Mutations in a nanobody modelled against a Bacillales spore coat protein

The target was a spore coat protein from Bacillales, possibly a single domain of it: MTTLPAVDLGIMAEHLSAHKGVINKLEVYQANVTNTVLKDIIILQTNMMRAHVRIMLAFINPDDSGYIEVPDLNDYLRTNNHKGMKEQGSNVNNQWIALEAHTTAKCMSNENYFSALMMKDQNVRNAHVEMALQQLAVQEKYAAFIQEKGWTFVPHVSAHDQVNTYQYFQHMLEQ

The starting nanobody, numbered sequentially along its chain, was: QVQLVESGGGLVQPGRSLRLSCAASGYDIEDKPNAWYRQAPGKQRELVASIEEFGIRRYADSVKGRFTISRDNGKNTVYLQMNSLKPEDTAVYYCNVKKDDYWGQGTQVTVSS

The two are predicted to dock like this:
């Protein structure tokens, strides 16, 4: 039996504990949103995180060996049977849940990537990089939803400031 | 009546490719763990690849990067794409449904000059 590096095991134990709480939170969110697009993103994230738990447990399981491949994000999609469901209730729940779930995905992306930098087993490390990128993709779905609803503020710089910034740095690699 | 029928084996030269198929009848392969095992003469049967819930795939270290497991739920079929074959890959390959312990009859793969 090949054992894991201590740092890899310890970080995954912390991640597993956190995943238990976040999965429960996302399931509560599913029950409290009325917008079907938002619900689908939350379901995707929940399925993805359940798969991430399975992957970590597979790394830790002393009876398992071999290389584990992280699935594609599309493999977490399930057909949702909410045809005919109408959006009802208050947008207050939809808005705060979307904003919070977006933040959750951003934070988990950062935590997975930072953890990967500390991991020593190549398969464990590469899996956590992929898991970080999957949370990034999920946060992009939340961001797009939030933007479509008008719940975000994204001002742009002036053309003047952008040109000045380019001019200040444009020759930085010249001798 | 549950049947698993493997096909696609044969004799090939090293470096070539084969694609094994496992056609299932009498049960639905979706949502169940599916695996390919192999057994060389005089050796124990070993896991080659598996595909589980959420599409989580596992590979023996000896085949990592060369073999790919997949499934087509519409055809109720599990596949093993075997690239860059080596003489060490010579074995009878078996399809398996892990949870229900159903096995096919096997297909011979021989990699030889």
């Amino acid at each position: 039996m090949t054992t894991l590096p201590a740092v890899d095991l310890g970080i995954m134990a912390e991640h597993l504990s956190a995943h238990k709480g976040v999965i429960n939170k996302l399931e509560v969110y599913q029950a409290n949103v009325t917008n079907t697009v938002l619900k689908d993103i939350i379901i995707l994230q929940t399925n993805m995180m359940r798969a991430h738990v399975r992957i970590m447990l597979a790394f830790i399981n002393p009876d398992d060996s071999g290389y584990i491949e992280v699935p594609d994000l599309n493999d977490y999609l399930r057909t949702n049977n909410h045809k005919g469901m109408k959006e009802q209730g208050s947008n207050v729940n939809n808005q705060w849940i979307a904003l919070e779930a977006h933040t959750t995905a951003k934070c988990m992306s950062n935590e997975n990537y930072f953890s990967a930098l500390m991991m020593k087993d190549q398969n464990v490390r590469n899996a956590h990089v992929e898991m970080a990128l999957q949370q990034l993709a999920v946060q992009e779905k939340y961001a797009a939803f939030i933007q479509e609803k008008g719940w975000t503020f994204v001002p742009h710089v002036s053309a003047h400031d952008q040109v000045n910034t380019y001019q200040y740095f444009q020759h930085m690699l010249e001798q | 009546q549950v049947q698993l029928v493997e096909s696609g084996g044969g004799l090939v030269q090293p470096g070539r490719s084969l694609r094994l198929s496992c056609a299932a009848s009498g049960y639905d392969i979706e949502d169940k763990p599916n695996a390919w095992y192999r057994q060389a003469p005089g050796k124990q049967r070993e896991l080659v690849a598996s595909i589980e819930e959420f599409g989580i795939r596992r590979y023996a270290d000896s085949v990592k990067g060369r073999f790919t497991i997949s499934r087509d739920n519409g055809k109720n079929t599990v596949y093993l794409q075997m690239n860059s074959l080596k003489p060490e890959d010579t074995a009878v390959y078996y399809c398996n449904v892990k949870k229900d312990d159903y096995w096919g009859q096997g297909t011979q793969v021989t990699v030889s000059s």

All structures and outcomes described here were computed, and none was tested by experiment.

The first mutant, I56H with R58G in the binder's CDR2, was predicted to destabilize the complex severely. In the starting design, I56 lay against target A51, R54, I55 and P71. Binder R58 touched target I68, formed a salt bridge with D64 and hydrogen-bonded to the backbone of S65. The mutant could not be placed reliably, perhaps because histidine was too polar for that patch or because glycine left no side chain to reach the target loop.

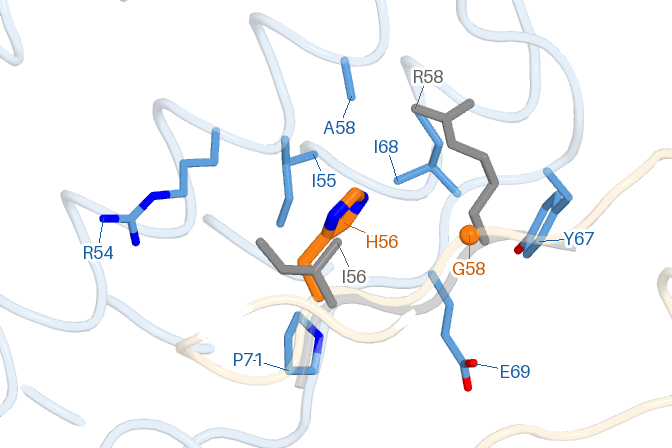
I56H and R58G near target R54, I55, I68 and P71, with old side chains gray, new ones orange and target residues blue. These views use one predicted model apiece and draw its polar contacts as dashes; the text counts only contacts that most of the models share.

I56F with Y59R also gave a large predicted loss. Binder Y59 had rested against target E69 and made a backbone hydrogen bond with Y67, in a target strand. No dependable binding mode emerged, so the loss could not be assigned to either the bulkier phenylalanine or the new charge.

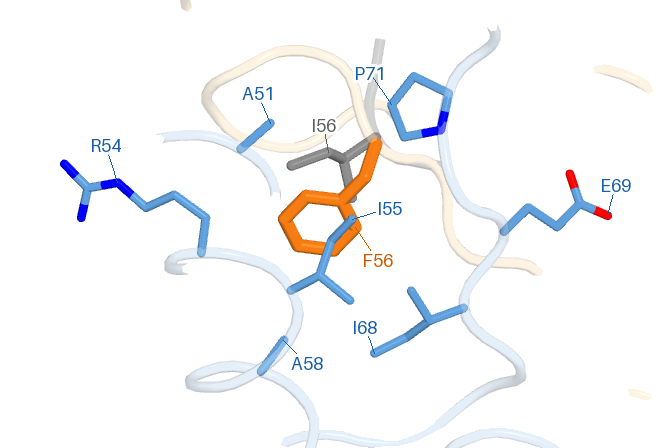
I56F beside target A51, R54, I55 and P71.

Combining F54E with R58F was far inferior by the score. Binder F54 had packed against N47, R50, A51 and Y76 on the target's helices. The mutant's position was uncertain, but the pair put a charge where a ring had fitted and a ring where a charge had paired with target D64, and either could have been costly.

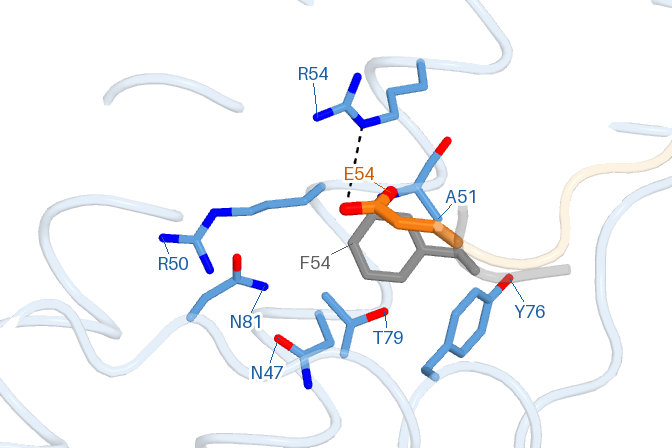
F54E with target N47, R50, A51 and Y76.

A large predicted loss followed F54L with Y59K, and the model settled on no credible arrangement. Leucine kept binder position 54 hydrophobic but lacked the flat face of phenylalanine, while lysine removed the ring that had leaned on target E69.

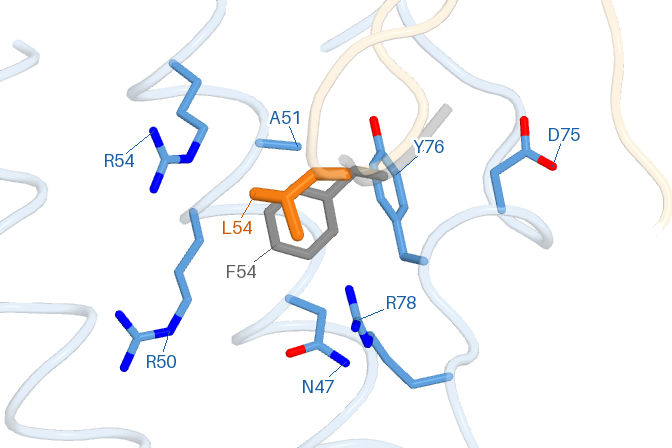
F54L among target N47, R50, A51 and Y76.

Paired instead with R57K, F54L was again predicted to destabilize the complex greatly, with no trustworthy structure. Binder R57 had shared a backbone hydrogen bond with target E69 and a salt bridge with D75. Lysine preserved the charge, so suspicion fell on the leucine common to both mutants.

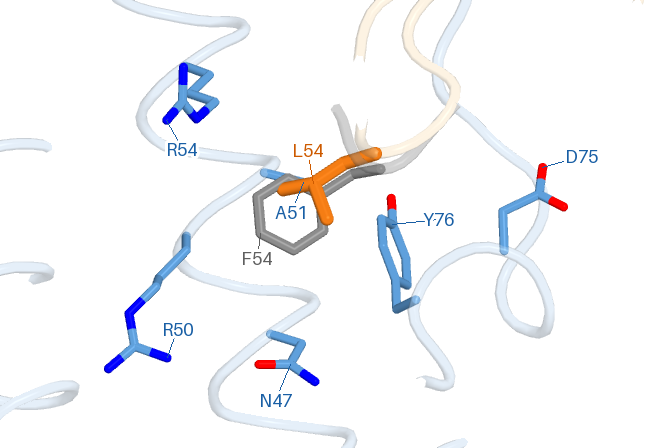
F54L near target R50, A51, D75 and Y76.

F54Y with G55S was predicted to stabilize the complex and became the best design so far. Tyrosine retained the contacts of phenylalanine and also reached target R54 and T79. Serine packed against target D75, which glycine had only grazed. The broader contact apparently outweighed the loss of a salt bridge between binder D31 and target R78, although the two mutations could not be credited separately.

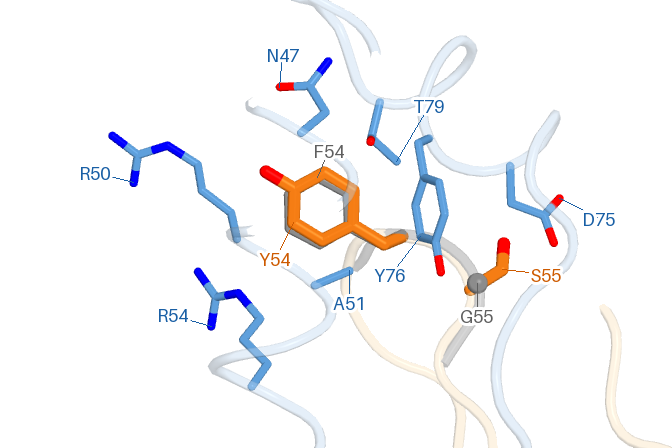
F54Y and G55S with target R54, D75, Y76 and T79.

On this new background, I56F with R57Y was inferior by the score. Phenylalanine kept target R54 and I55 but exchanged A51 and P71 for A58 and I68. Tyrosine preserved the backbone bond to target E69, touched P71 and hydrogen-bonded to D75. Binder S55 gained contacts with target A51 and R54, but binder Y54 left target N47 and R50, and binder E53 lost its salt bridge to target R54. The larger rings seemed to have shifted the loop out of its earlier fit.

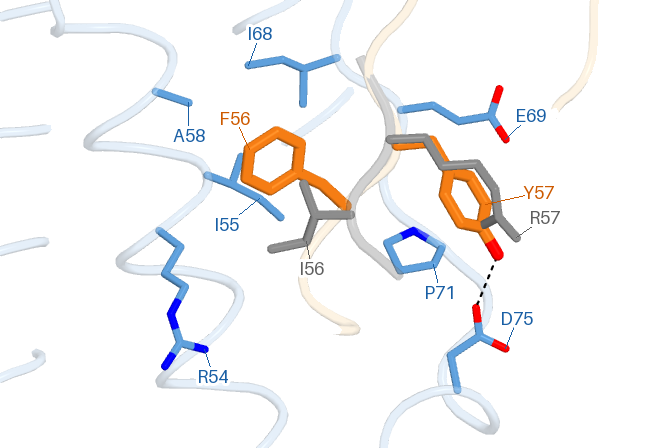
I56F and R57Y beside target I55, A58, E69 and D75.

E30Q with Y54F left the score essentially unchanged, and the tyrosine design was retained. Binder E30, in CDR1, had only brushed target R78, and glutamine made no lasting contact. Phenylalanine gave up target R54 and T79 while holding N47, R50, A51 and Y76, which suggested that the ring mattered more than its hydroxyl.

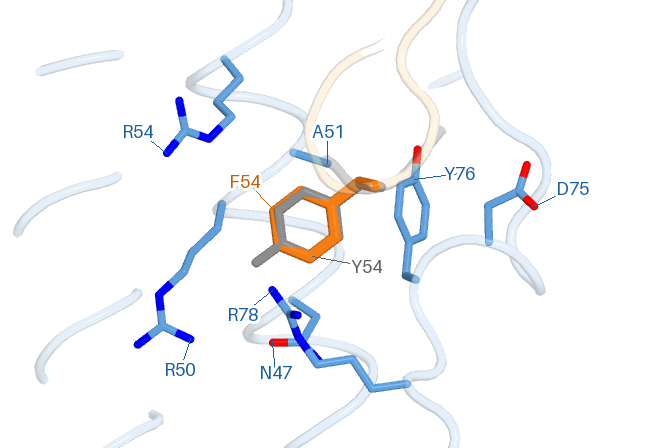
Y54F with target N47, R50, A51 and Y76.

Neither a predicted gain nor a loss came from E30P with Y54F, which was also set aside. Proline stayed clear of the target, phenylalanine behaved as before, and binder Y59 ceased to pack against target E69. Binder position 30 thus appeared to contribute little.

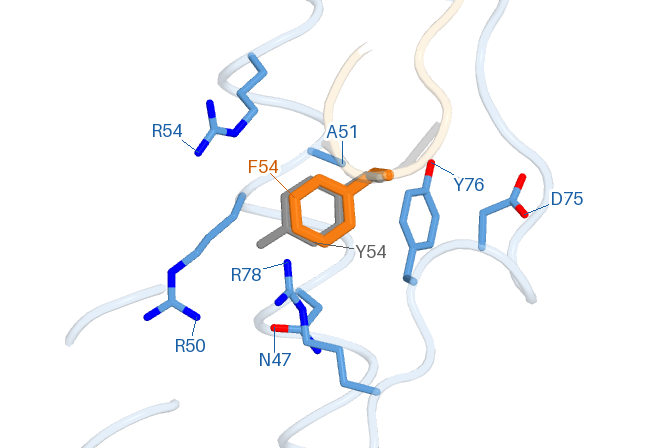
Y54F near target R50, A51, R54 and Y76.

R57W with R58G was far inferior to the best design so far by the score and could not be positioned with confidence. The binder's two arginines had faced an acidic stretch, R57 at target E69 and R58 at target D64. Removing both charges, and introducing a flexible glycine beside the backbone pairing, may have loosened this edge of the interface.

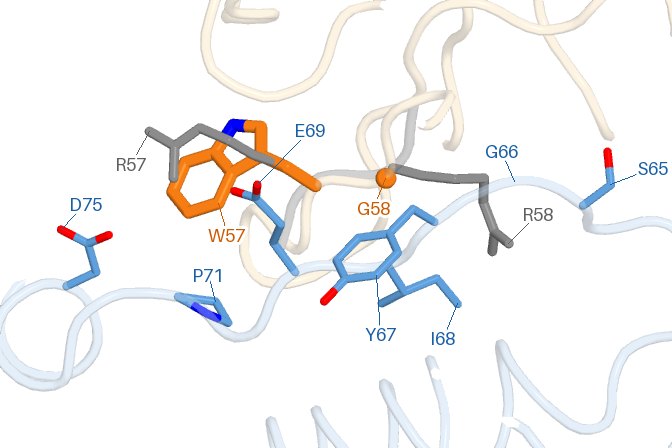
R57W and R58G along target S65, Y67, I68 and E69.

Y54W with S55N produced a predicted gain and was carried forward. Tryptophan held target N47, A51 and Y76 and added R78, while giving up R50, R54 and T79. Asparagine still packed against target D75 and now hydrogen-bonded to it, as an amide readily does with a carboxylate. Binder E53 also acquired a salt bridge to target R78. Any of these changes could have contributed.

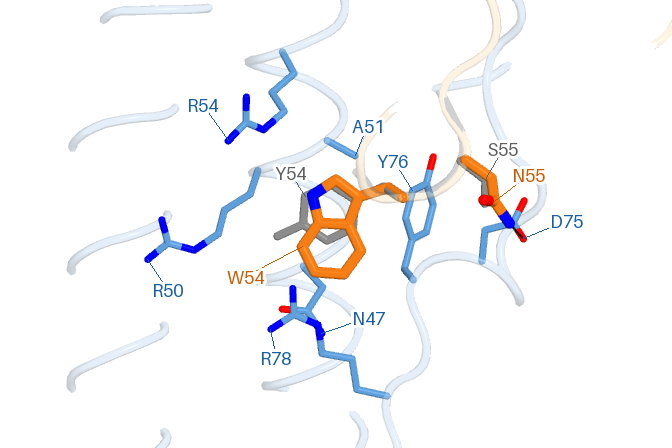
Y54W and S55N with target A51, D75, Y76 and R78.

The next mutant, I56A with R58K, was predicted to destabilize the complex substantially. Lysine reproduced the salt bridge to target D64, the bond to the S65 backbone and the contact with I68. Alanine, however, touched only target I55 and P71, losing A51 and R54. Binder W54 moved from target N47 and Y76 toward R54, and binder E53 parted from target R78. The likelier cause was that alanine underfilled the space left by isoleucine, unsettling its neighbors.

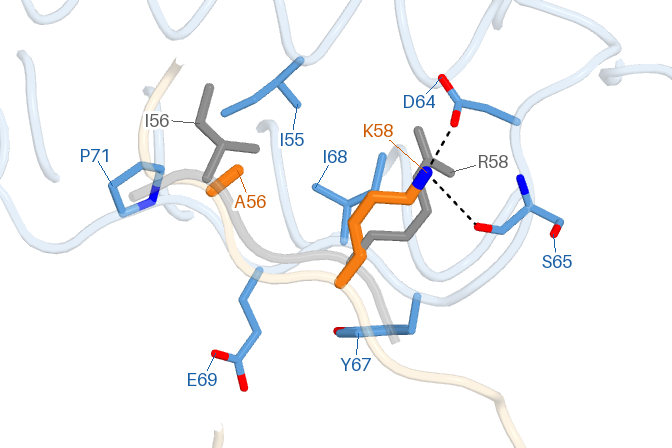
I56A and R58K near target I55, D64, S65 and P71.

I56T with Y59E brought a heavy predicted loss and no reliable structure. Threonine is branched like isoleucine but smaller and polar, a doubtful match for target A51, I55 and P71. Glutamate at binder position 59 may also have been repelled by target E69.

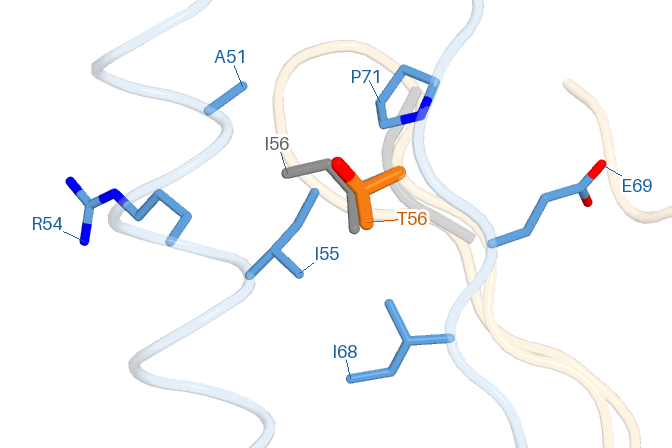
I56T beside target A51, R54, I55 and P71.

By the score, E53D with R57F was likewise far inferior, and its placement was unresolved. Binder E53 had formed salt bridges with target R54 and R78, which the shorter aspartate might not have spanned. Phenylalanine, for its part, removed the positive charge next to target E69.

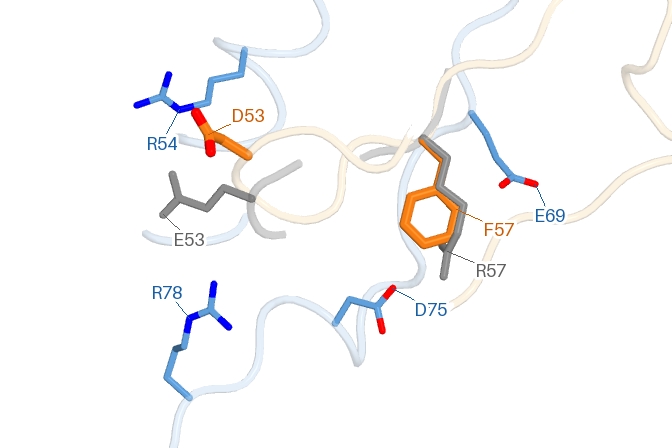
E53D and R57F with target R54, E69, D75 and R78.

W54E with R58H amounted to a large predicted loss. Glutamate formed a salt bridge with target R78 and still touched A51, but lost N47 and Y76, while binder E53 no longer paired with that arginine. Histidine kept only target I68, abandoning D64 and S65. Even with a salt bridge between binder R57 and target D75, the new ion pairs apparently could not compensate for the missing ring and loop contacts.

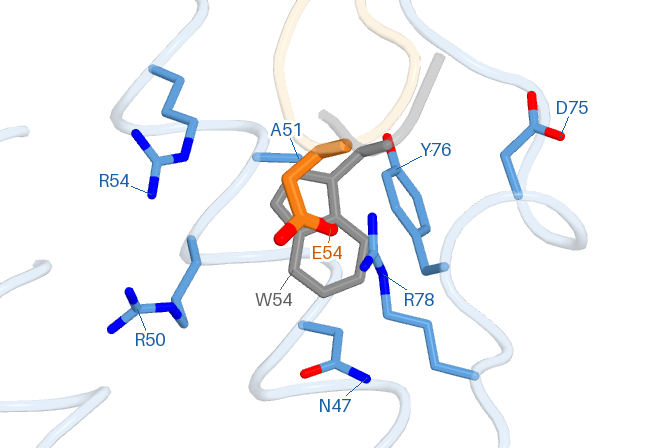
W54E among target N47, A51, Y76 and R78.

The CDR1 mutations D31Y and P33E were together predicted to stabilize the complex, giving a new best design so far. Neither original residue had a steady target contact in the preceding best design. Tyrosine only skimmed target R78, and glutamate sat near the like charge of target D64, so their own contacts did not explain the gain. The effect may have been indirect: binder E52 gained a salt bridge to target R54, and binder R58 traded its salt bridge to target D64 for packing against S65 and a hydrogen bond to the backbone of target A58.

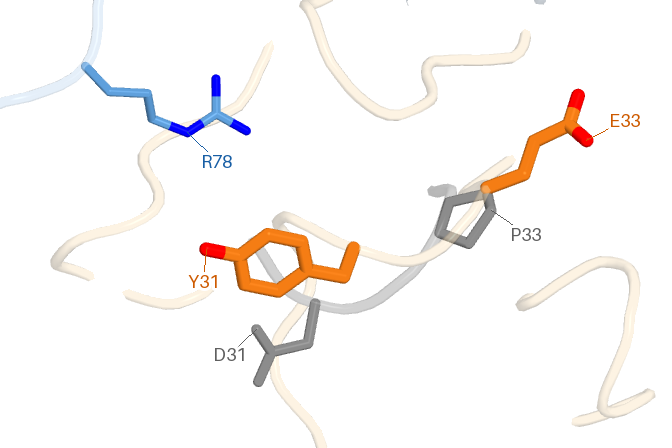
D31Y and P33E, with target R78.

N55S with R57K made no appreciable difference to the score and was not adopted. Serine still packed against target D75 without the hydrogen bond. Lysine kept the backbone bond and packing with target E69 but lacked the salt bridge that arginine made there. Both lost interactions therefore seemed dispensable, and the tolerance of lysine pointed again to leucine as the problem in the earlier F54L and R57K mutant.

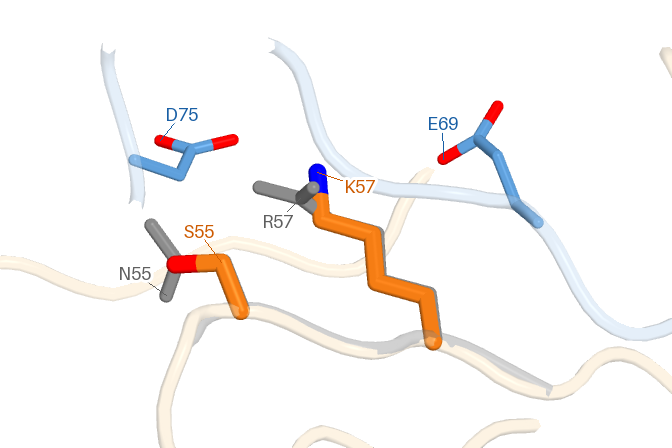
N55S and R57K beside target E69 and D75.

The best design overall carried D31Y, P33E, F54W and G55N relative to the start. It was far superior to the starting nanobody by the score, and its interface was modelled with confidence: QVQLVESGGGLVQPGRSLRLSCAASGYDIEYKENAWYRQAPGKQRELVASIEEWNIRRYADSVKGRFTISRDNGKNTVYLQMNSLKPEDTAVYYCNVKKDDYWGQGTQVTVSS

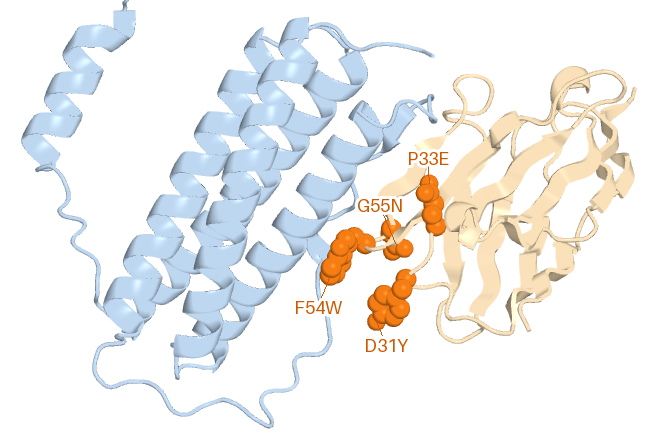
The final complex, with the target pale blue, the binder pale orange and side chains that differ from the start as orange spheres.

The predictions favored an interface carried mainly by CDR2, with the caveat that mutations were always made in pairs. Binder position 54 suited an aromatic ring against target N47, A51 and Y76, whether phenylalanine, tyrosine or tryptophan, whereas leucine and glutamate appeared only in large losses. Position 55 accepted a small polar residue, serine or asparagine, at target D75. Position 56 was best left as isoleucine against target A51, R54, I55 and P71, since every smaller, more polar or aromatic replacement accompanied a loss.

Around this core, the predictions favored glutamates at binder positions 52 and 53 facing target R54, with E53 also reaching R78. They favored arginine or lysine at 57, arginine at 58 and tyrosine at 59, preserving the backbone pairing with target E69 and Y67 and the contacts with the D64 and S65 loop. Binder K64 against target Y67, and CDR3 K98 paired with target D64, completed the modelled interface but were never varied. CDR1 had room for change, while the substitutions to avoid appeared to be those that removed the ring at 54, altered the fit at 56, stripped the positive charge from 57 or 58, or placed a charge at 59.